# Fitting a minibinder to a Shewanella DUF2846 protein

The surface covered by this binder belongs to a DUF2846 domain-containing protein from Shewanella. It takes in a largely hydrophobic N-terminal helix and the loop after it, a patch of nonpolar side chains drawn from several central segments, and a later helix bearing aromatic and polar residues. All structures and binding effects described here were computed, not measured.

Target sequence: MKYLKLITLIAIMSLSGCAGKPFITPSTQQVIELPQADKAQIIFLNPANSISGAFLVGLYDVKGEDKTFYGMLGSKTMMVQNVEPGHHLFMSHTTLPSVATFLNADVEAGKRYYVLLRYIYGNGFQLRPIKTELEGKFNPEFSPQNPEFDSWLEKLKLVDQTEQVSVWYKDYKSNVDEAQAEAWTQWQNKDASQKSQLTLGKDDFLTPKTTRL

Starting minibinder, 93 residues: MLRKVFKNEKHLDKFLEQFEIFLEMNKENIDFDKVKLDEMPEDEYKFFIDFMFAPLSKEEKERVGEFIKKNGIKTMQEMVEAIAELVKELEKE

Predicted starting complex, target first:
Amino acid sequence: MKYLKLITLIAIMSLSGCAGKPFITPSTQQVIELPQADKAQIIFLNPANSISGAFLVGLYDVKGEDKTFYGMLGSKTMMVQNVEPGHHLFMSHTTLPSVATFLNADVEAGKRYYVLLRYIYGNGFQLRPIKTELEGKFNPEFSPQNPEFDSWLEKLKLVDQTEQVSVWYKDYKSNVDEAQAEAWTQWQNKDASQKSQLTLGKDDFLTPKTTRL
Amino acid sequence: MLRKVFKNEKHLDKFLEQFEIFLEMNKENIDFDKVKLDEMPEDEYKFFIDFMFAPLSKEEKERVGEFIKKNGIKTMQEMVEAIAELVKELEKE
Repeated sequence: MKYLKLITLIAIMSLSGCAGKPFITPSTQQVIELPQADKAQIIFLNPANSISGAFLVGLYDVKGEDKTFYGMLGSKTMMVQNVEPGHHLFMSHTTLPSVATFLNADVEAGKRYYVLLRYIYGNGFQLRPIKTELEGKFNPEFSPQNPEFDSWLEKLKLVDQTEQVSVWYKDYKSNVDEAQAEAWTQWQNKDASQKSQLTLGKDDFLTPKTTRL
Repeated sequence: MLRKVFKNEKHLDKFLEQFEIFLEMNKENIDFDKVKLDEMPEDEYKFFIDFMFAPLSKEEKERVGEFIKKNGIKTMQEMVEAIAELVKELEKE
């Protein structure tokens, strides 16, 4: 049967009060450590407050043909990644539609940077840099001066990833790779202005505002 | 019937492939019975249609919306069950 796995999944969902293992769990400590002296600290924010924003989105760091799977974010969650300083190509992947998007980054050791996960109607979920250095046209949505920014930092739940993210990725890596390839073609067709709006620059760091964040 | 929504076989195949991946990612983190399609604000409902049926054309998405209303589908779980019936029909073709 061509669709046996899908039928089986739906049947399992219908039959049980399913107590399967989750992909993400709230962190026991809702505190983000200060940046390490030798690493850049990237905080990914998903403030989506709609029911569709409850769906999980994958986050990746792309390195040529390889990528590191950071894990997943759901509605009103955030995650912290401590990365090597320098250049990164971050990627989000939405499963339905199966769409990936890129964020270019150049980051410094000992600094904290913020990345916003935003749904753009017709384009799926995108990664957007929170920019403190204003170049060209300013978009106030992606600024620390966005009135919602402090609210996100206060209210979003920090999550930990479970082993289930690795299990999922092993099964579906080829689908993620396909979405990545399509996104790369689209990225290459962007002009410099478009790429600049999707770039987190070295000077876009922020001083932690509270003990929590 | 939901089968009639899908006129383009490529759109149908892509939707079902992506829907399987979506279920695997989300089945343990969302209670689909608690996702109330008939209680969503209009903007969230339009987002839901655009998101869940992204491989479909605009016309196909409109037919999905009509199907949901005509069949009294109120929850995401009921929508998932309608998709299950679609798959059963496809296995008979």

The starting binder met this surface mainly through helix 1, with further contacts from helices 2 and 4 and the loops. Each mutant was made from the best design so far and compared with it.

## Helix 1 and its neighbours

The first mutant combined Glu17 to Asp, Phe22 to Leu and Ala54 to Lys. Glu17 had hydrogen-bonded to target Asn175, Phe22 had rested against target Phe55 and Leu96, and Ala54 had touched target Pro97. The mutant was expected to be a weaker binder and was dropped. It could not be placed reliably on the target. The shorter side chains at 17 and 22 may have fallen short of their partners, but no single mutation could be blamed.

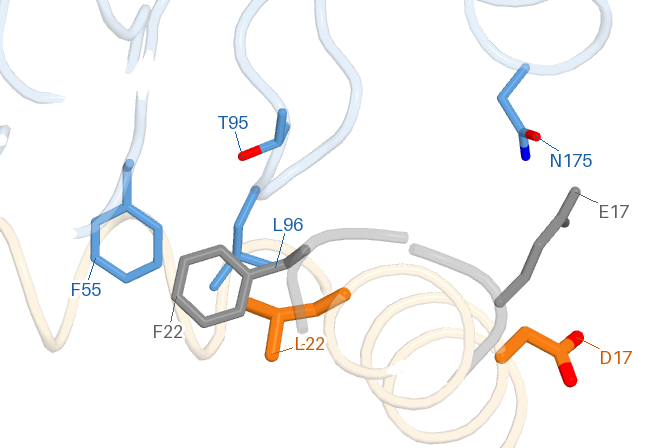
Phe22 to Leu and Glu17 to Asp, with old side chains in gray, new ones in orange, and target Phe55, Thr95, Leu96 and Asn175 in blue. The close-ups each come from a single predicted structure, whose polar contacts are dashed; some don't hold up in repeat predictions, and the text doesn't count them.

Asp13 to Glu lengthened a residue that formed a salt bridge with target Lys2 and a hydrogen bond with target Tyr3. Predicted binding was about the same, so Asp13 stayed. Glutamate kept the salt bridge but lost the hydrogen bond, suggesting that the latter was dispensable.

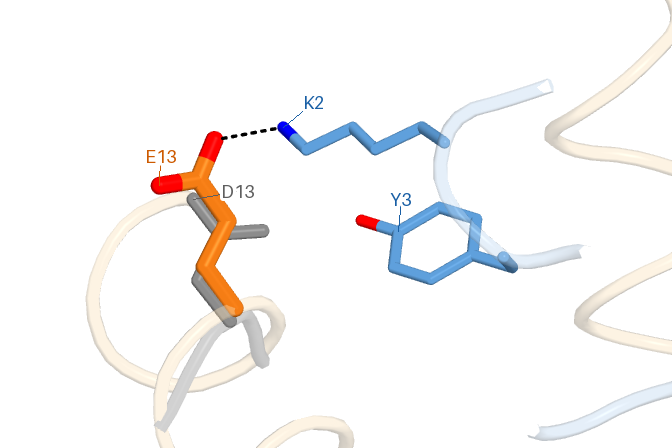
Asp13 to Glu beside target Lys2 and Tyr3.

Met25 to Val, Asn26 to Tyr and Ile30 to Met came together. Met25 had nestled among target Leu56, Met72, Thr95 and Trp168. Asn26 had hydrogen-bonded to the backbone of target Leu56 and, like Ile30, touched target Phe55. A weaker binder was expected, and the mutations were discarded. The mutant's placement was uncertain, though valine plausibly lacked methionine's reach, and tyrosine could hardly have copied asparagine's hydrogen bond.

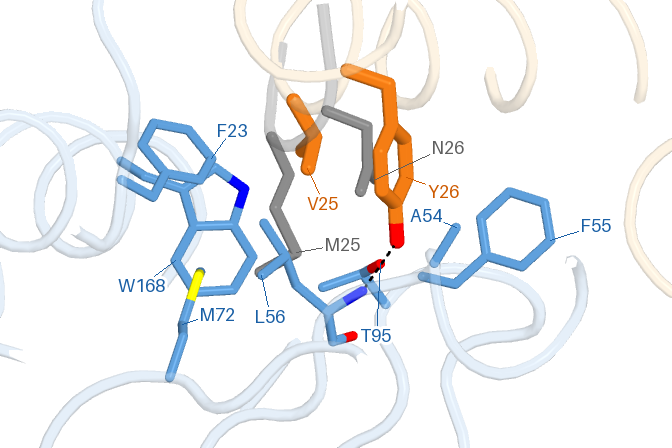
Met25 to Val and Asn26 to Tyr among target Phe55, Leu56, Met72, Thr95 and Trp168.

Asn29 to Thr altered the end of helix 1, where asparagine leaned on target Leu56. This mutant was expected to bind more weakly and was not kept. No dependable complex emerged to explain why, although threonine's branching close to the backbone may have suited this turn poorly.

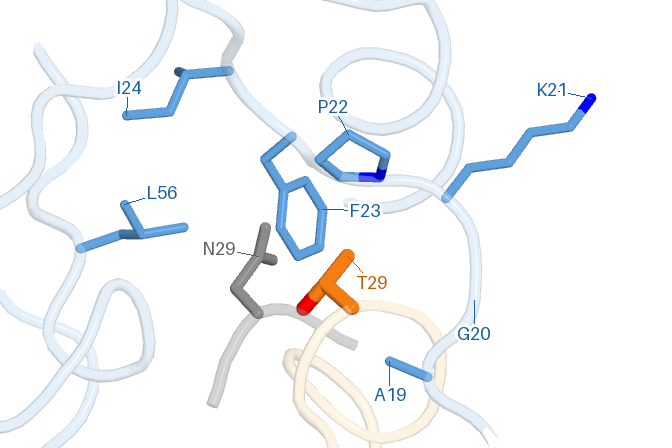
Asn29 to Thr near target Leu56 and the stretch from Ala19 to Ile24.

Lys14 to His replaced the binder's salt-bridge partner for target Glu178. The prediction was for a weaker binder, and lysine remained. The new contacts could not be established, but histidine is shorter and mostly uncharged at neutral pH, so loss of the ion pair was a likely cause.

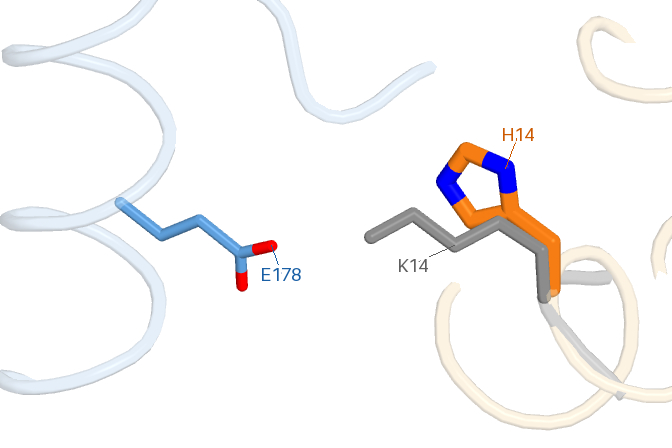
Lys14 to His near target Glu178, with the mutant laid onto the earlier design's pose.

Another mutant joined Phe22 to Arg with Pro55 to Ala and Glu81 to Lys. Phe22 had lain against target Phe55 and Leu96, the binder's Pro55 had only grazed that leucine, and Glu81 in helix 4 had no steady partner. The combination was expected to be a much weaker binder and was rejected. Its position on the target was unresolved. Putting a charge into a nonpolar patch seemed the likeliest fault, although the arginine was never tested alone.

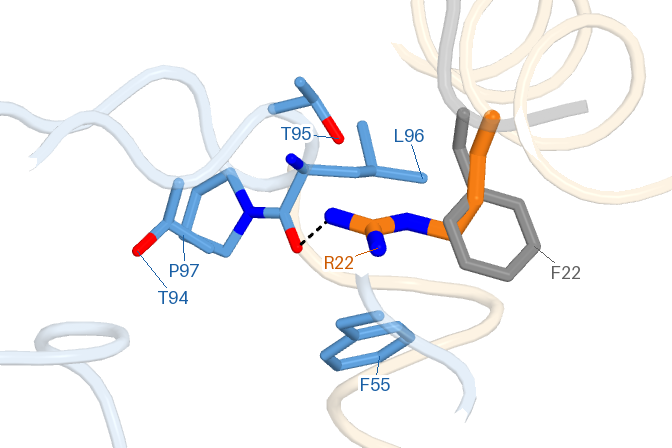
Phe22 to Arg facing target Phe55 and the stretch from Thr94 to Pro97.

Gln18 to Val, Asn29 to Phe and Asp50 to Leu made three polar positions hydrophobic. Gln18 had touched target Leu96 and hydrogen-bonded to the backbone of target Ser98, while Asn29 and Asp50 had met target Leu56 and Tyr121, respectively. Much weaker binding was expected, and none was retained. No trustworthy structure resulted. Valine's side chain cannot form hydrogen bonds, and phenylalanine may have crowded the helix end, but the effects could not be separated.

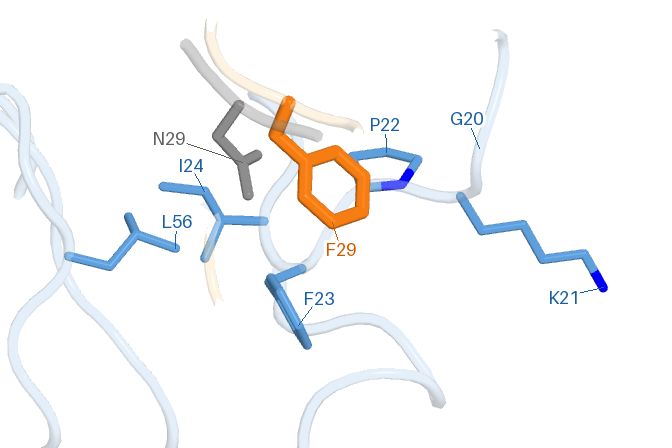
Asn29 to Phe, overlaid on the earlier design's pose, near target Pro22, Phe23 and Leu56.

## Helix 2 and the loop before it

Met52 to Leu changed a helix 2 residue in contact with target Leu96. The mutant was expected to bind about equally well, and methionine stayed. Leucine only brushed target Leu96, the binder's Phe47 gained contact with target Tyr121, and its Phe51 left target Pro97. The salt bridge from binder Lys14 also disappeared, a caution against explaining the histidine result by that bridge alone.

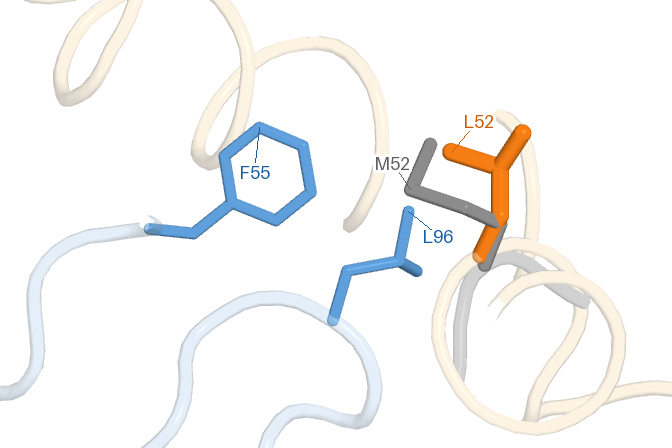
Met52 to Leu beside target Phe55 and Leu96.

In the loop before helix 2, Val35 to Thr put a hydroxyl on a side chain that touched target Ile51. Expected binding hardly moved, so valine was kept. Threonine made only glancing contact with that isoleucine, while new contacts appeared elsewhere. Either the original contact mattered little or those gains offset its weakening.

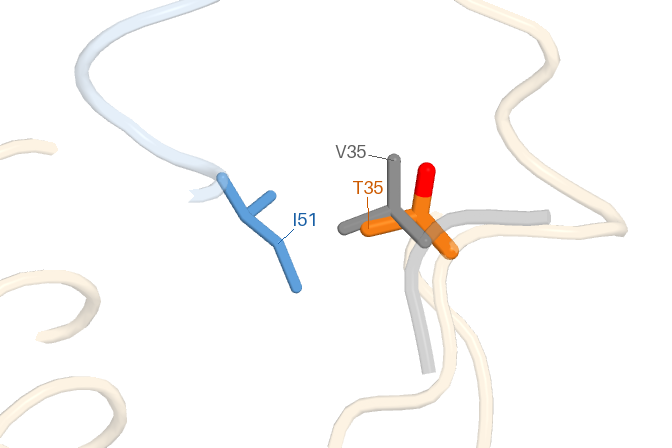
Val35 to Thr next to target Ile51.

Glu44 to Tyr placed an aromatic ring in helix 2, where glutamate had rested against target Ser50. This mutant was expected to be a far weaker binder and was set aside. With no reliable placement, contacts offered no explanation. Either the ring's bulk or the lost charge could have been responsible.

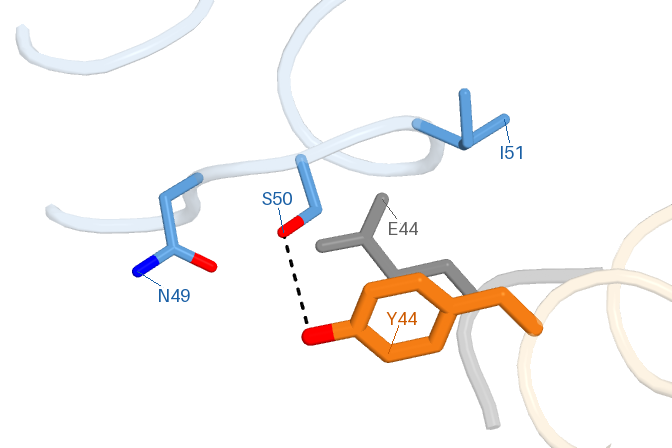
Glu44 to Tyr alongside target Asn49, Ser50 and Ile51.

## The nonpolar faces of helices 1 and 2

Ile21 to Met changed a helix 1 residue surrounded by target Thr95, Trp168, Tyr172 and Asn175. The mutant was expected to be a much stronger binder and became the best design so far. Methionine kept all those neighbours and also reached target His93. Its longer, unbranched side chain probably filled the pocket more completely, and methionine is generally well suited both to helices and to aromatic surroundings.

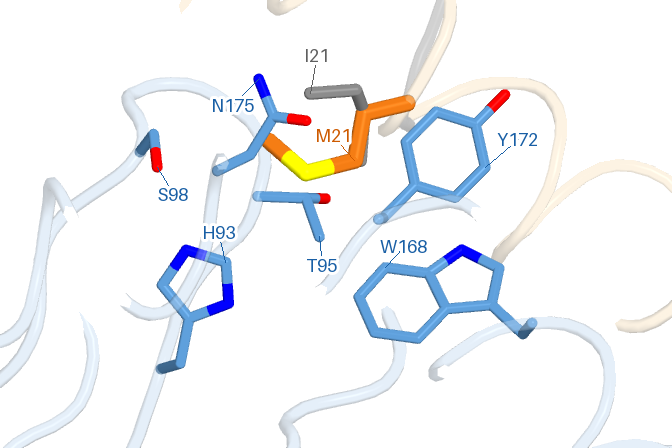
Ile21 to Met among target His93, Thr95, Trp168, Tyr172 and Asn175.

With Met21 in place, Phe48 to Ile altered a helix 2 residue that had no lasting contact with the target. Binding was predicted to be essentially unchanged, and the mutation was not adopted. Isoleucine met target Ile51 and Phe55, but the binder's Met40 lost its hold on target Ile51, so one contact may simply have replaced another.

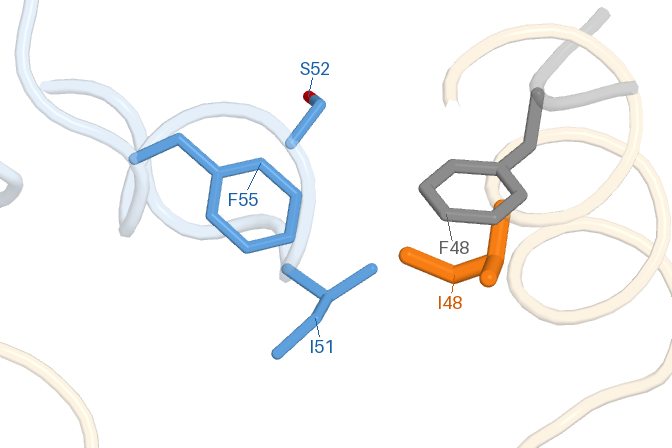
Phe48 to Ile near target Ile51, Ser52 and Phe55.

Leu23 to Asp introduced a charge where leucine had lain against Leu9, Ile10 and Met13 of the target's N-terminal helix. The expected result was a weaker binder, so leucine stayed. Aspartate scarcely reached target Leu9 and Met13, and the binder's Val80 lost contact with target Ile10. New hydrogen bonds elsewhere apparently did not repay the cost of holding a carboxylate against a hydrophobic surface.

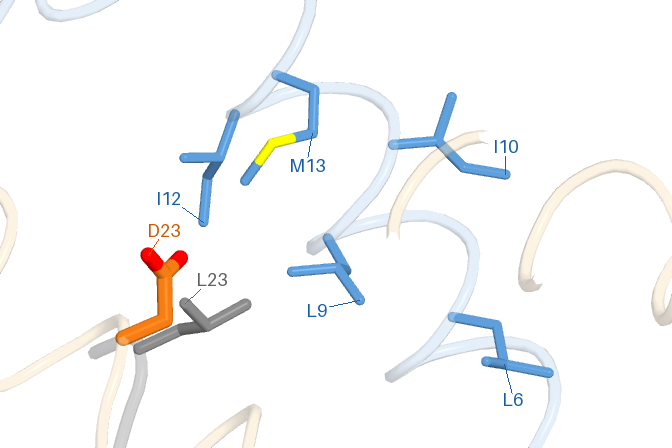
Leu23 to Asp against target Leu6, Leu9, Ile10 and Met13.

Phe47 to Glu introduced a charge in helix 2, where the ring now touched target Tyr121. This mutant was expected to be a stronger binder, and Glu47 was carried forward with Met21. Glutamate still touched target Tyr121, while binder Glu44 gained contact with target Ile51 and binder Phe19 lost target Leu6. These shifts did not clearly explain the gain. With target Ser50 and Ser52 nearby, the site may have preferred a polar group.

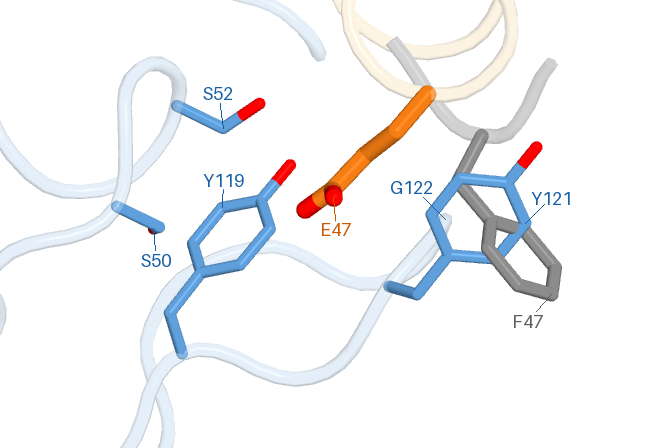
Phe47 to Glu near target Ser50, Ser52, Tyr119 and Tyr121.

## The target's N-terminal helix and flanking loops

Leu16 to Met, Glu28 to Ser and Val87 to Ala were made together. Leu16 had touched target Tyr3 and Leu6, Glu28 had hydrogen-bonded to the backbone of target Gly20, and Val87 in helix 4 had met target Tyr3 and Ile7. A stronger binder was expected, and all three entered the best design so far. Met16 retained only the tyrosine contact, whereas Ala87 kept both partners. Ser28 hydrogen-bonded to the backbone of target Lys21, and the backbones of binder Lys27 and Ser28 both bonded to that of target Ala19. The small serine may have let the main chains approach, although its contribution was not isolated.

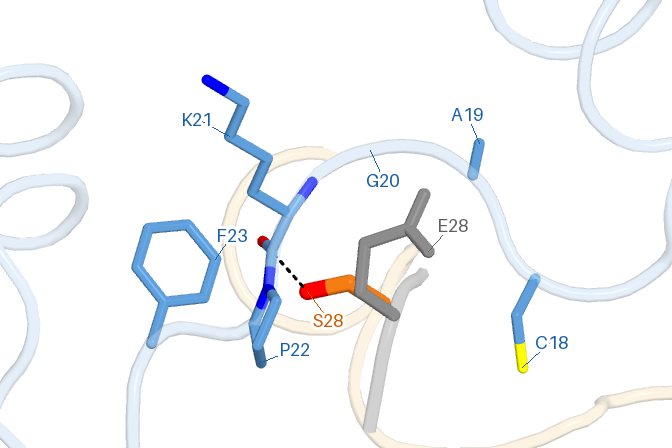
Glu28 to Ser beside the target loop from Cys18 to Phe23.

The next mutant carried Phe22 to Val, Lys27 to Glu and Glu91 to Asp. Phe22 had contacted target Phe55, Thr95 and Leu96, and Lys27 had lain along target Leu9 and Ala19. Glu91 had touched target Met1 and Tyr3 and hydrogen-bonded to the backbone of target Lys2 and Tyr3. The mutant was expected to bind much more weakly and was discarded. Asp91 preserved those contacts and Glu27 bonded to the target loop, but Val22 lost target Leu96. Elsewhere, binder Gln18 and Glu20 lost hydrogen bonds, and binder Glu24 came near the like charge of target Asp171. Removing the ring was a plausible cause, consistent with the other mutants at position 22.

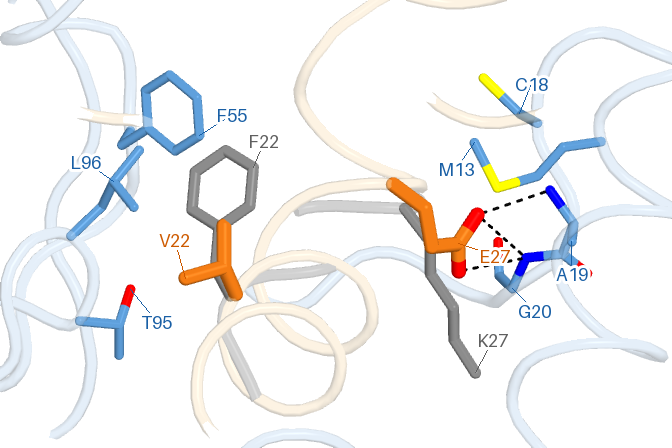
Lys27 to Glu and Phe22 to Val with target Met13, Ala19, Gly20, Phe55, Thr95 and Leu96.

Glu91 to Gln removed the charge from the helix 4 residue that held the target's first three residues. Neither a stronger nor a weaker binder was expected, and glutamate remained. Glutamine made the same contacts, including the hydrogen bonds to the backbone, which suggested that they needed no charge. Farther away, the binder lost its bonds to target Ala19 and gained contacts with target Lys5 and Pro97.

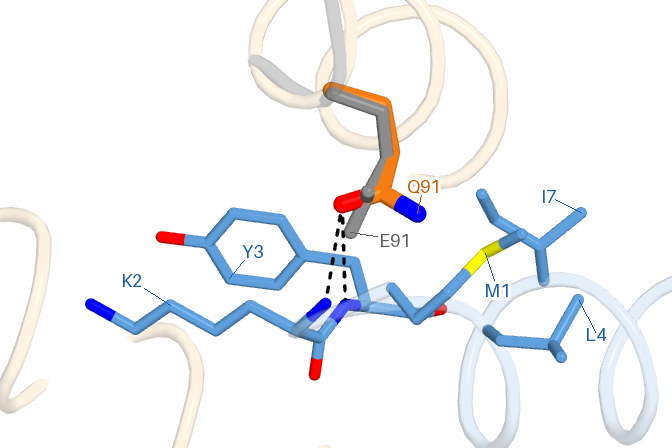
Glu91 to Gln beside target Met1, Lys2 and Tyr3.

## The whole interface

The best design overall carried Leu16 to Met, Ile21 to Met, Glu28 to Ser, Phe47 to Glu and Val87 to Ala. It was expected to be a much stronger binder than the starting design, and its interface was modelled with confidence. In that model, Glu47 hydrogen-bonded to target Ser50 and Ser52, supporting the idea of a polar site.

Final sequence: MLRKVFKNEKHLDKFMEQFEMFLEMNKSNIDFDKVKLDEMPEDEYKEFIDFMFAPLSKEEKERVGEFIKKNGIKTMQEMVEAIAELAKELEKE

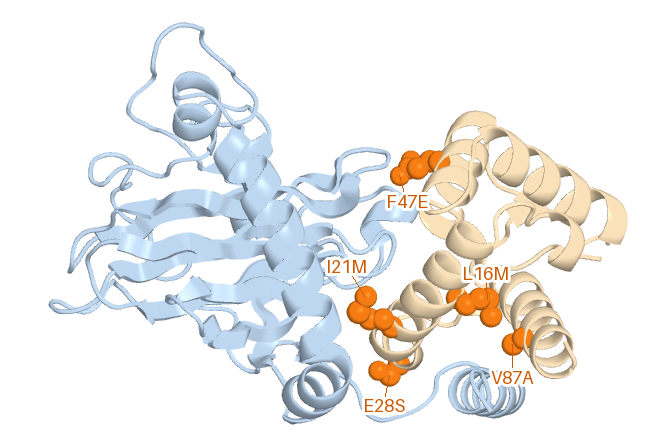
The final complex, with the target in pale blue, the binder in pale orange, and side chains that differ from the start as orange spheres.

The predictions favored an interface carried by hydrophobic side chains on binder helix 1. The clearest preferences were a long, flexible methionine at 21, reaching target His93 beside Trp168 and Tyr172, and a nonpolar leucine at 23 against the target's N-terminal helix. Keeping binder Gln18, Phe22, Met25 and Asn26 also appeared useful, as did a small serine at 28 beside the target loop, though that evidence came only from combined mutations.

Around this core, the predictions favored polar binder residues: lysine at 14, asparagine at 29, and glutamate at 44 and 47. Positions 13, 35, 48, 52 and 91 tolerated the modest changes tried. They disfavored a negative charge at 23, tyrosine at 44, and every combination that removed the ring at 22. Charge therefore seemed to suit this target where its polar groups could answer it, and was best kept away from its hydrophobic surfaces.